# A nanobody against a Bacillota DJ-1/PfpI domain-containing protein

The target was a DJ-1/PfpI domain-containing protein from Bacillota, or possibly one domain of it.

Target sequence: MKRITALLYHDFTALDALGPLEVLGRLPGYEIRYASLSGGPVSNEKGLVVMTEALSSPGPGDILLIPGGMGSRQLVLQDDFLAALRKAALASTLVMTVCTGSALAAAAGLLDGLHATGNKKAFDWTMSMGKKVLWQRDARWTRDGKFYTAAGVSAGIDMALGFVADRFGRERALSLAESMEYGWNERPEDGWCFKRQGK

Starting nanobody, numbered sequentially along the chain: QVKLQESGGGLVQPGESLTLSCAVSVRGVSIKLYGWYRQAPGKQREMVASIFDTGSPAYLDSVKGRFTVSRDNTKNTVKLQMNSLKPEDTAIYYCNAFSASDYDEEDYWGQGTQVTVSS

Here is the predicted structure of the unmutated complex.
Amino acid sequence: MKRITALLYHDFTALDALGPLEVLGRLPGYEIRYASLSGGPVSNEKGLVVMTEALSSPGPGDILLIPGGMGSRQLVLQDDFLAALRKAALASTLVMTVCTGSALAAAAGLLDGLHATGNKKAFDWTMSMGKKVLWQRDARWTRDGKFYTAAGVSAGIDMALGFVADRFGRERALSLAESMEYGWNERPEDGWCFKRQGK
Amino acid sequence: QVKLQESGGGLVQPGESLTLSCAVSVRGVSIKLYGWYRQAPGKQREMVASIFDTGSPAYLDSVKGRFTVSRDNTKNTVKLQMNSLKPEDTAIYYCNAFSASDYDEEDYWGQGTQVTVSS
Repeated sequence: MKRITALLYHDFTALDALGPLEVLGRLPGYEIRYASLSGGPVSNEKGLVVMTEALSSPGPGDILLIPGGMGSRQLVLQDDFLAALRKAALASTLVMTVCTGSALAAAAGLLDGLHATGNKKAFDWTMSMGKKVLWQRDARWTRDGKFYTAAGVSAGIDMALGFVADRFGRERALSLAESMEYGWNERPEDGWCFKRQGK
Repeated sequence: QVKLQESGGGLVQPGESLTLSCAVSVRGVSIKLYGWYRQAPGKQREMVASIFDTGSPAYLDSVKGRFTVSRDNTKNTVKLQMNSLKPEDTAIYYCNAFSASDYDEEDYWGQGTQVTVSS
């Protein structure tokens, strides 16, 4: 059984985690885990509380999912969090970020030289967290090596389906999207849903 | 609308203190997080300290114990008390405000104030 570990923290954006997990949790052979640095309850400003285990070492085939959220704005200053994130991500088979989750990964030194994106409203701030990252401002999501990074909130769902397509084939991803009654945007370069793109 | 104006920079000797102040003018938005960033010549801008609207602060490790961020809501200011200054602290310091609402998330920046610690 392969694990999908969502690394939660105070004031994470719920859909950044739960959106991709709804997709990935429908895959056979995967078990969802909710973790935080120290374990215990994690809450956000929308009143969601999730019981978490302490972050542990990943096993073979494990996926690490890093949501964004307001809490990321202070976590980029916390060396113990960034060190734990880096250790877990380096040992993980695959790493997924949503929204400002890529700012956390960049601050942990994980994205240098890789193509990555984040939510468009916070993009300038996110870019400041990793000057050696090949930031793709207009992408809805990117894949580079074992790293998937998505723009804001609902883009994480499209990214997770993109992973299913990459790993198990497009037909599996389409079938999964249909079972969720979800209109999958298959195009990783399509950031059209963000008002800050401008015309 | 958000306007931020920094003051209190200057030239000091190593070991001395400075207090930076950021005058905040806010209309029509709610600020969730204030921050102090700095940028030395030829370097990337880095976050130094931040404080949530609820008063929870965080600090870059190299300034912990020396710098203190605080808010004074009655005077609409955000302050950075900088003690035991080192030459490595030399930079332009920027006040930052981050608004987050159902409609918009936006960072606002002041124009910066120079802090120079002689070597």

All structures and effects on binding described here were computed by a model, and none was measured.

## CDR1 and CDR2 beside target Arg73 and Gln74

The first candidate carried p.Ala58Leu in the nanobody's CDR2 and was predicted to bind worse than the starting design, which served as the reference. Ala58 had rested against target Gln74. With leucine, the model could not place the nanobody reliably, which suggested too little room for a larger side chain.

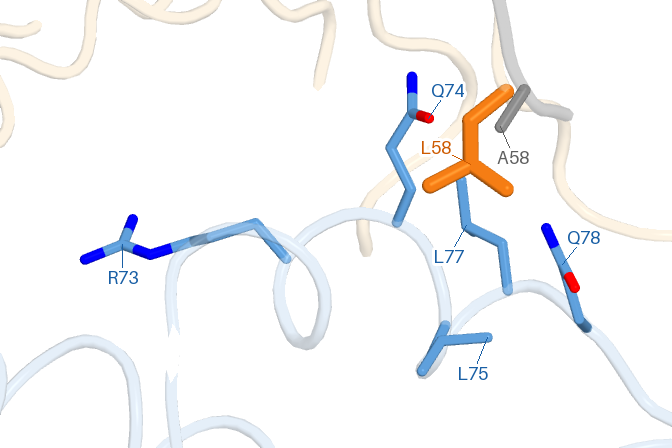
The p.Ala58Leu substitution laid onto the reference pose near target Gln74 and Leu77, with the old side chain gray, the new one orange and target residues blue. Each close-up shows one of several predicted models, with close polar atoms joined by dashes; the text goes by what most predictions agree on, which may be fewer bonds.

The CDR1 substitution p.Leu33Arg made the modelled interaction far weaker. Leu33 had lain against target Arg73, and no dependable binding geometry emerged after the change. A hydrophobic side chain can pack along the carbon stem of an arginine, whereas a second arginine probably brought charge repulsion.

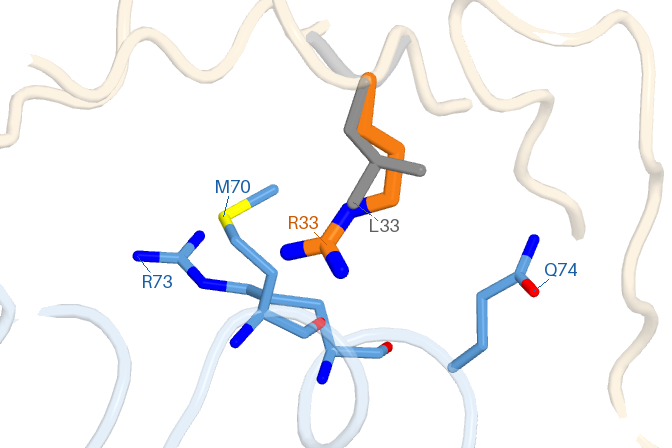
The p.Leu33Arg substitution laid onto the reference pose beside target Met70, Arg73 and Gln74.

With p.Pro57His/p.Asp107Trp, the nanobody was much less likely to bind, by the model. Pro57 in CDR2 had only grazed target Gln74, but Asp107 in CDR3 had formed a salt bridge with target Arg73. The candidate had no convincing bound arrangement. Loss of the charge pair was a plausible cause, although the two substitutions were not separated.

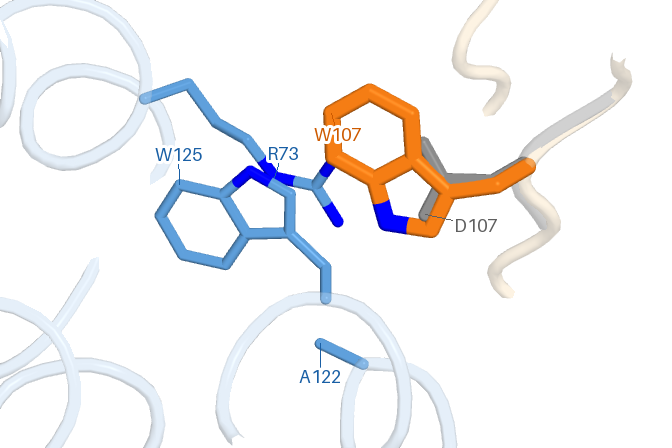
The p.Asp107Trp substitution laid onto the reference pose near target Arg73, Ala122 and Trp125.

The pair p.Ser56Asn/p.Tyr103Asp left predicted binding about the same. Nanobody position 56 in CDR2 kept its backbone hydrogen bond to target Gln74, as did position 103 in CDR3 to target Lys121. Main-chain bonds depend little on side-chain identity, which may explain the tolerance. The pair was not retained.

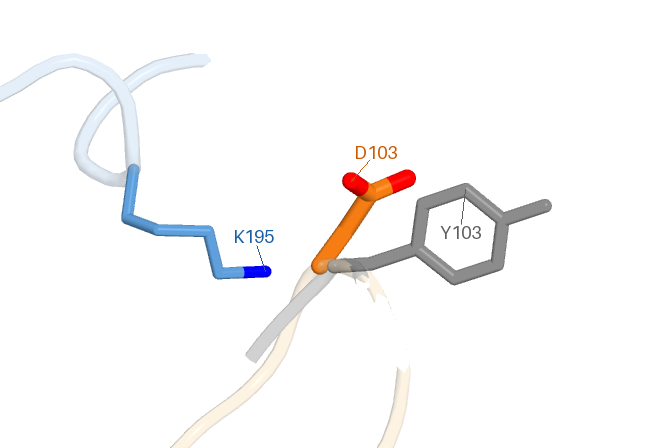
The p.Tyr103Asp substitution, shown with target Lys195.

A candidate bearing p.Ser56Ile was roughly level with the reference by the score. Ile56 preserved the backbone bond to target Gln74 and added contact with target His10, while framework Leu60 lost its contact with target Leu77. Gain and loss may have cancelled, and the starting design remained the reference.

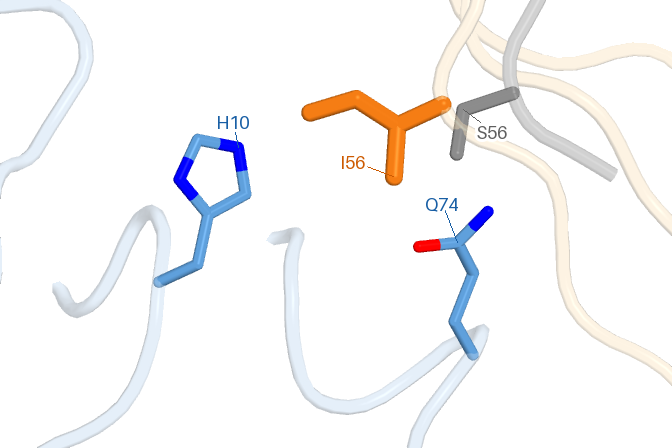
The p.Ser56Ile substitution beside target His10 and Gln74.

The combination p.Leu33Ile/p.Tyr103Asp was favored by the calculation and became the reference. Ile33, still hydrophobic but branched nearer the backbone, touched target Met70 as well as Arg73. Asp103 had no steady partner, whereas Tyr103 had made a backbone bond to target Lys121. Framework Asp61 also stopped pressing against target Asp79, perhaps easing repulsion between the acids. Neither substitution could be credited alone.

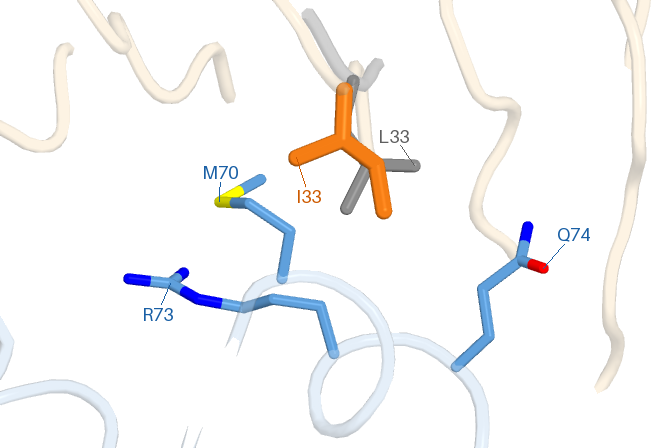
The p.Leu33Ile substitution beside target Met70, Arg73 and Gln74.

## CDR3 position 107 and the surrounding interface

Against this reference, p.Ile51Pro/p.Asp107Gly was predicted to bind far worse. Ile51 in CDR2 had scarcely reached target Gln74, while Asp107 had paired with target Arg73. The model found no trustworthy placement for the candidate. Glycine cannot supply a salt bridge, and proline may also have distorted the CDR2 backbone.

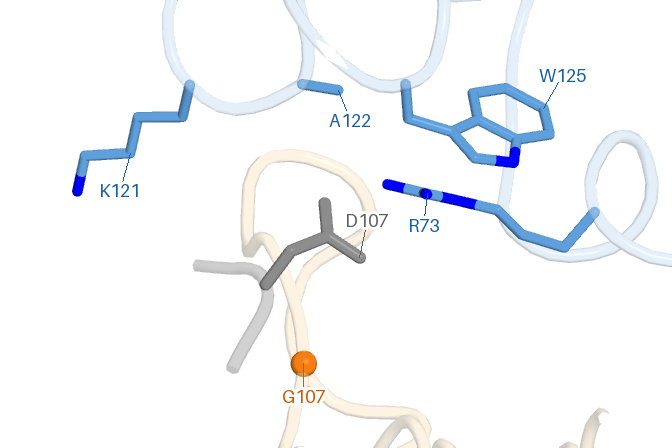
The p.Asp107Gly substitution near target Arg73, Lys121, Ala122 and Trp125.

The modelled interaction became much weaker with p.Ile33Met/p.Asp107Val. In the reference, Ile33 had touched target Met70 and Arg73, and Asp107 had balanced the charge of that same arginine. The new complex was too uncertain to interpret. Uncharged valine was a likely source of the loss, but the longer methionine could have contributed.

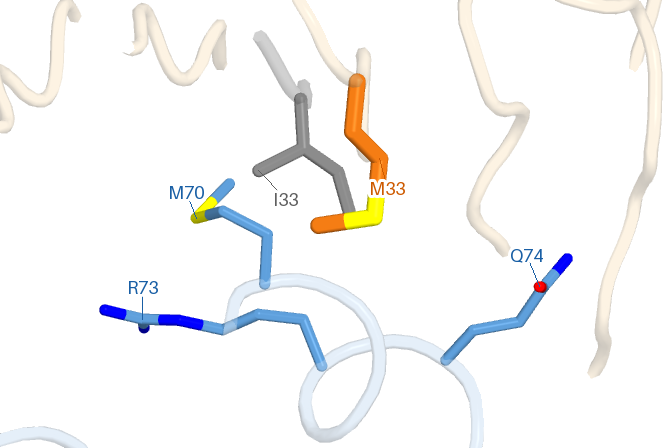
The p.Ile33Met substitution beside target Met70, Arg73 and Gln74.

Next, p.Ile33Leu/p.Tyr59Asp proved inferior by the score. Leu33 kept contact with target Arg73 but not Met70. In CDR2, Tyr59 had brushed target Leu77, and Asp59 made similarly faint contact with target Leu77 and Gln78. Nanobody Asp61 again lay against target Asp79, so crowding of negative charges may have mattered, though the share of each substitution was unresolved.

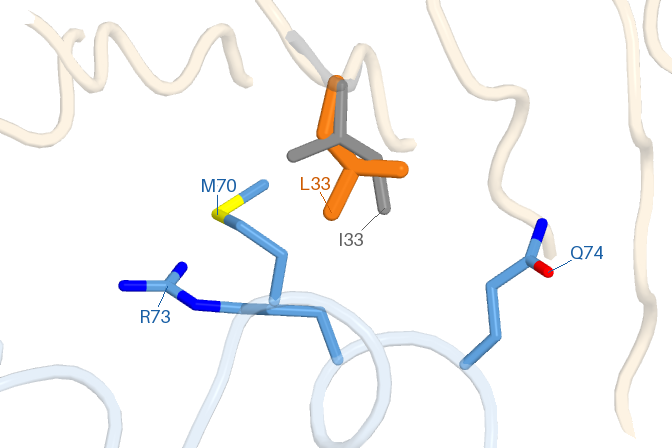
The p.Ile33Leu substitution beside target Met70, Arg73 and Gln74.

On its own, p.Asp107Glu was disfavored by the calculation. Glu107 retained the salt bridge to target Arg73 and added contact with target Trp125, while nanobody Asp61 came back against target Asp79. Negative charge was therefore not the whole requirement. The extra methylene group may have shifted the nanobody into a poorer fit.

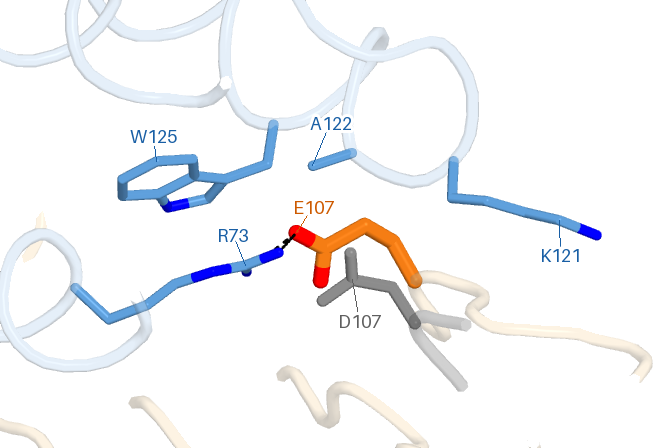
The p.Asp107Glu substitution near target Arg73, Lys121, Ala122 and Trp125.

## The loop periphery and the aromatic contacts at target Met70

The CDR1 pair p.Ser30Arg/p.Tyr34Phe made the nanobody more likely to bind, by the model, and both substitutions joined the reference. Neither position had a steady target contact before or after, and nanobody Ile33 lost its contact with target Met70. The contacts did not explain the gain, but it showed that Ile33 did not need to reach that methionine.

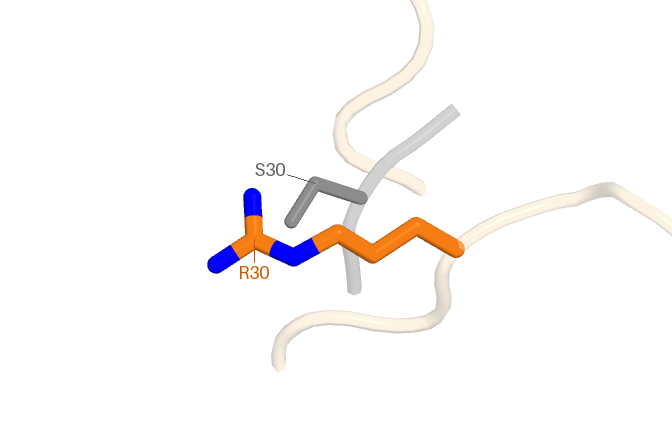
The p.Ser30Arg substitution, with no target residue near enough to be drawn.

The candidate with p.Phe98Tyr/p.Asp107Tyr was far inferior by the score. In CDR3, Phe98 had lain against target Met70 and Arg73, while Asp107 had supplied the arginine's salt bridge. No reliable complex was obtained. Removal of the acid again offered an explanation, leaving the effect of the added hydroxyl at position 98 unknown.

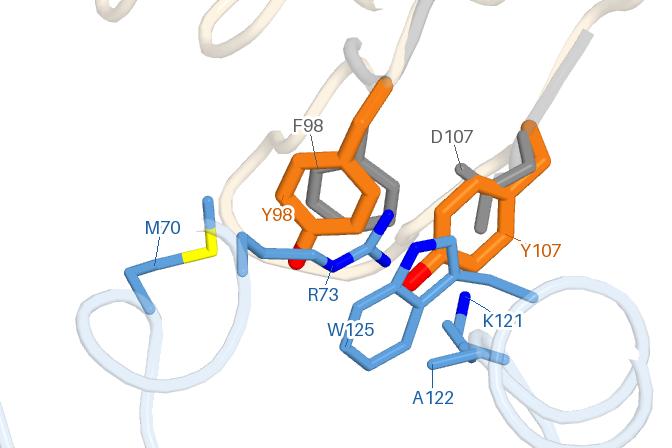
The p.Phe98Tyr/p.Asp107Tyr pair laid onto the reference pose near target Met70, Arg73 and Trp125.

With p.Ala58Leu/p.Asp102Asn, predicted binding was far worse. Asp102 in CDR3 had formed a salt bridge with target Lys46 in the starting design but had no steady partner in this reference. Ala58 still sat against target Gln74. As with leucine alone, the model could not settle on a placement, consistent with crowding at position 58, although Asn102 may have added to the loss.

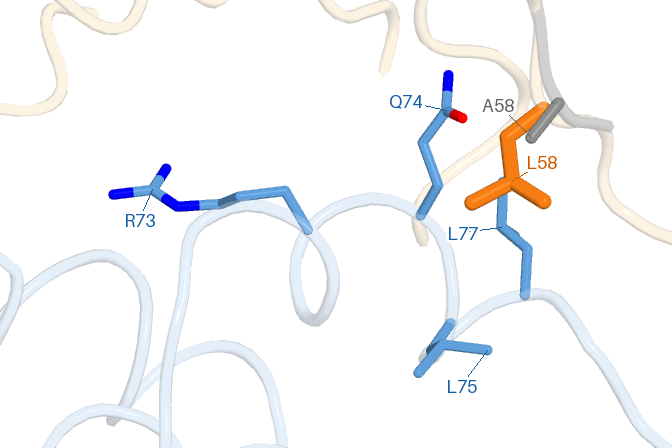
The p.Ala58Leu substitution laid onto the reference pose near target Arg73, Gln74, Leu75 and Leu77.

The CDR3 substitution p.Glu106Gln strengthened the modelled interaction and was carried into the reference. Glu106 had made no persistent contact, and Gln106 only skimmed target Lys121, too little to account for the gain. Removing one charge from this acidic stretch may have reduced repulsion within the loop and helped position its neighbors, Glu105 and Asp107.

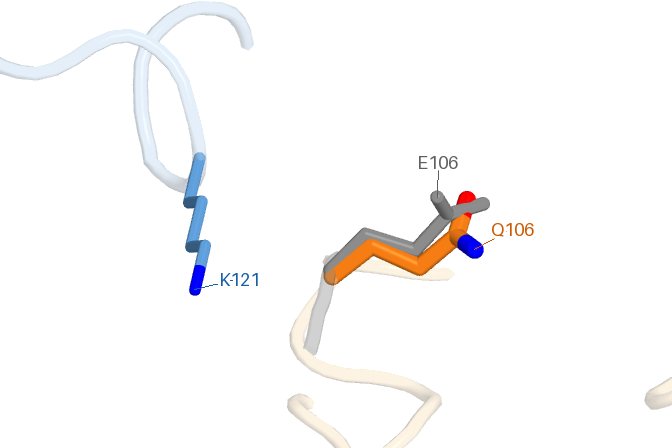
The p.Glu106Gln substitution beside target Lys121.

The pair p.Ile33Leu/p.Phe52Met left the nanobody less likely to bind, by the model. Phe52 in CDR2 had touched target Met70 and Gln74, whereas Met52 reached only Gln74. Leu33 contacted target Met70 and Arg73, where Ile33 had contacted Arg73 alone. Elsewhere, nanobody Glu105 lost its salt bridge to target Lys121, and nanobody Asp61 returned against target Asp79. Lost aromatic packing or poorer charge pairing could have been responsible, and neither substitution was isolated.

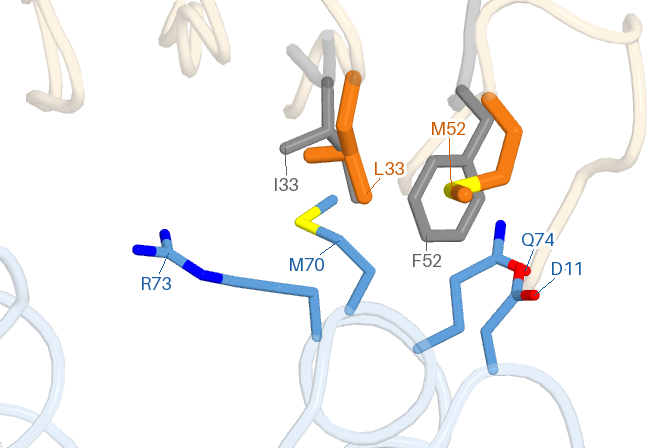
The p.Ile33Leu/p.Phe52Met pair near target Asp11, Met70, Arg73 and Gln74.

## The interface as a whole

The best design carried p.Ser30Arg/p.Leu33Ile/p.Tyr34Phe/p.Tyr103Asp/p.Glu106Gln. It was predicted to bind far better than the starting nanobody, with moderate confidence in the modelled interface.

Final sequence: QVKLQESGGGLVQPGESLTLSCAVSVRGVRIKIFGWYRQAPGKQREMVASIFDTGSPAYLDSVKGRFTVSRDNTKNTVKLQMNSLKPEDTAIYYCNAFSASDDDEQDYWGQGTQVTVSS

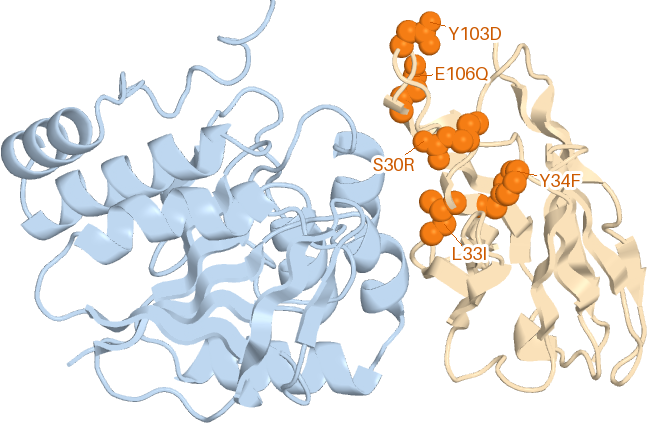
The whole final complex, with the target pale blue, the nanobody pale orange and side chains that differ from the start as orange spheres.

The predictions favored a binder built around the target's helical residues Met70, Arg73 and Gln74. Target Arg73 was best served by aspartate at nanobody position 107 and a hydrophobic side chain at 33, with isoleucine present in the best designs. Nanobody Phe52 and Phe98 covered target Met70. Target Gln74 suited a small alanine at position 58, a hydrogen bond from Ser50 and a backbone bond from the more tolerant position 56.

Around this center, nanobody Lys32 and Glu105 formed salt bridges with target Glu45 and Lys121, respectively. In the framework, Tyr37 hydrogen-bonded to target Trp125, Met47 and Leu60 lay against target Leu77, and Gln44 met target Lys131. These positions were never varied, so their best side chains remained unknown.

The calculation disfavored leucine at nanobody position 58, arginine at 33 and every candidate that replaced Asp107, even with glutamate. Renewed packing of nanobody Asp61 against target Asp79 also accompanied poorer predictions. It favored preserving the central chemistry while adjusting loop positions with little direct contact, most clearly by placing a neutral glutamine at 106.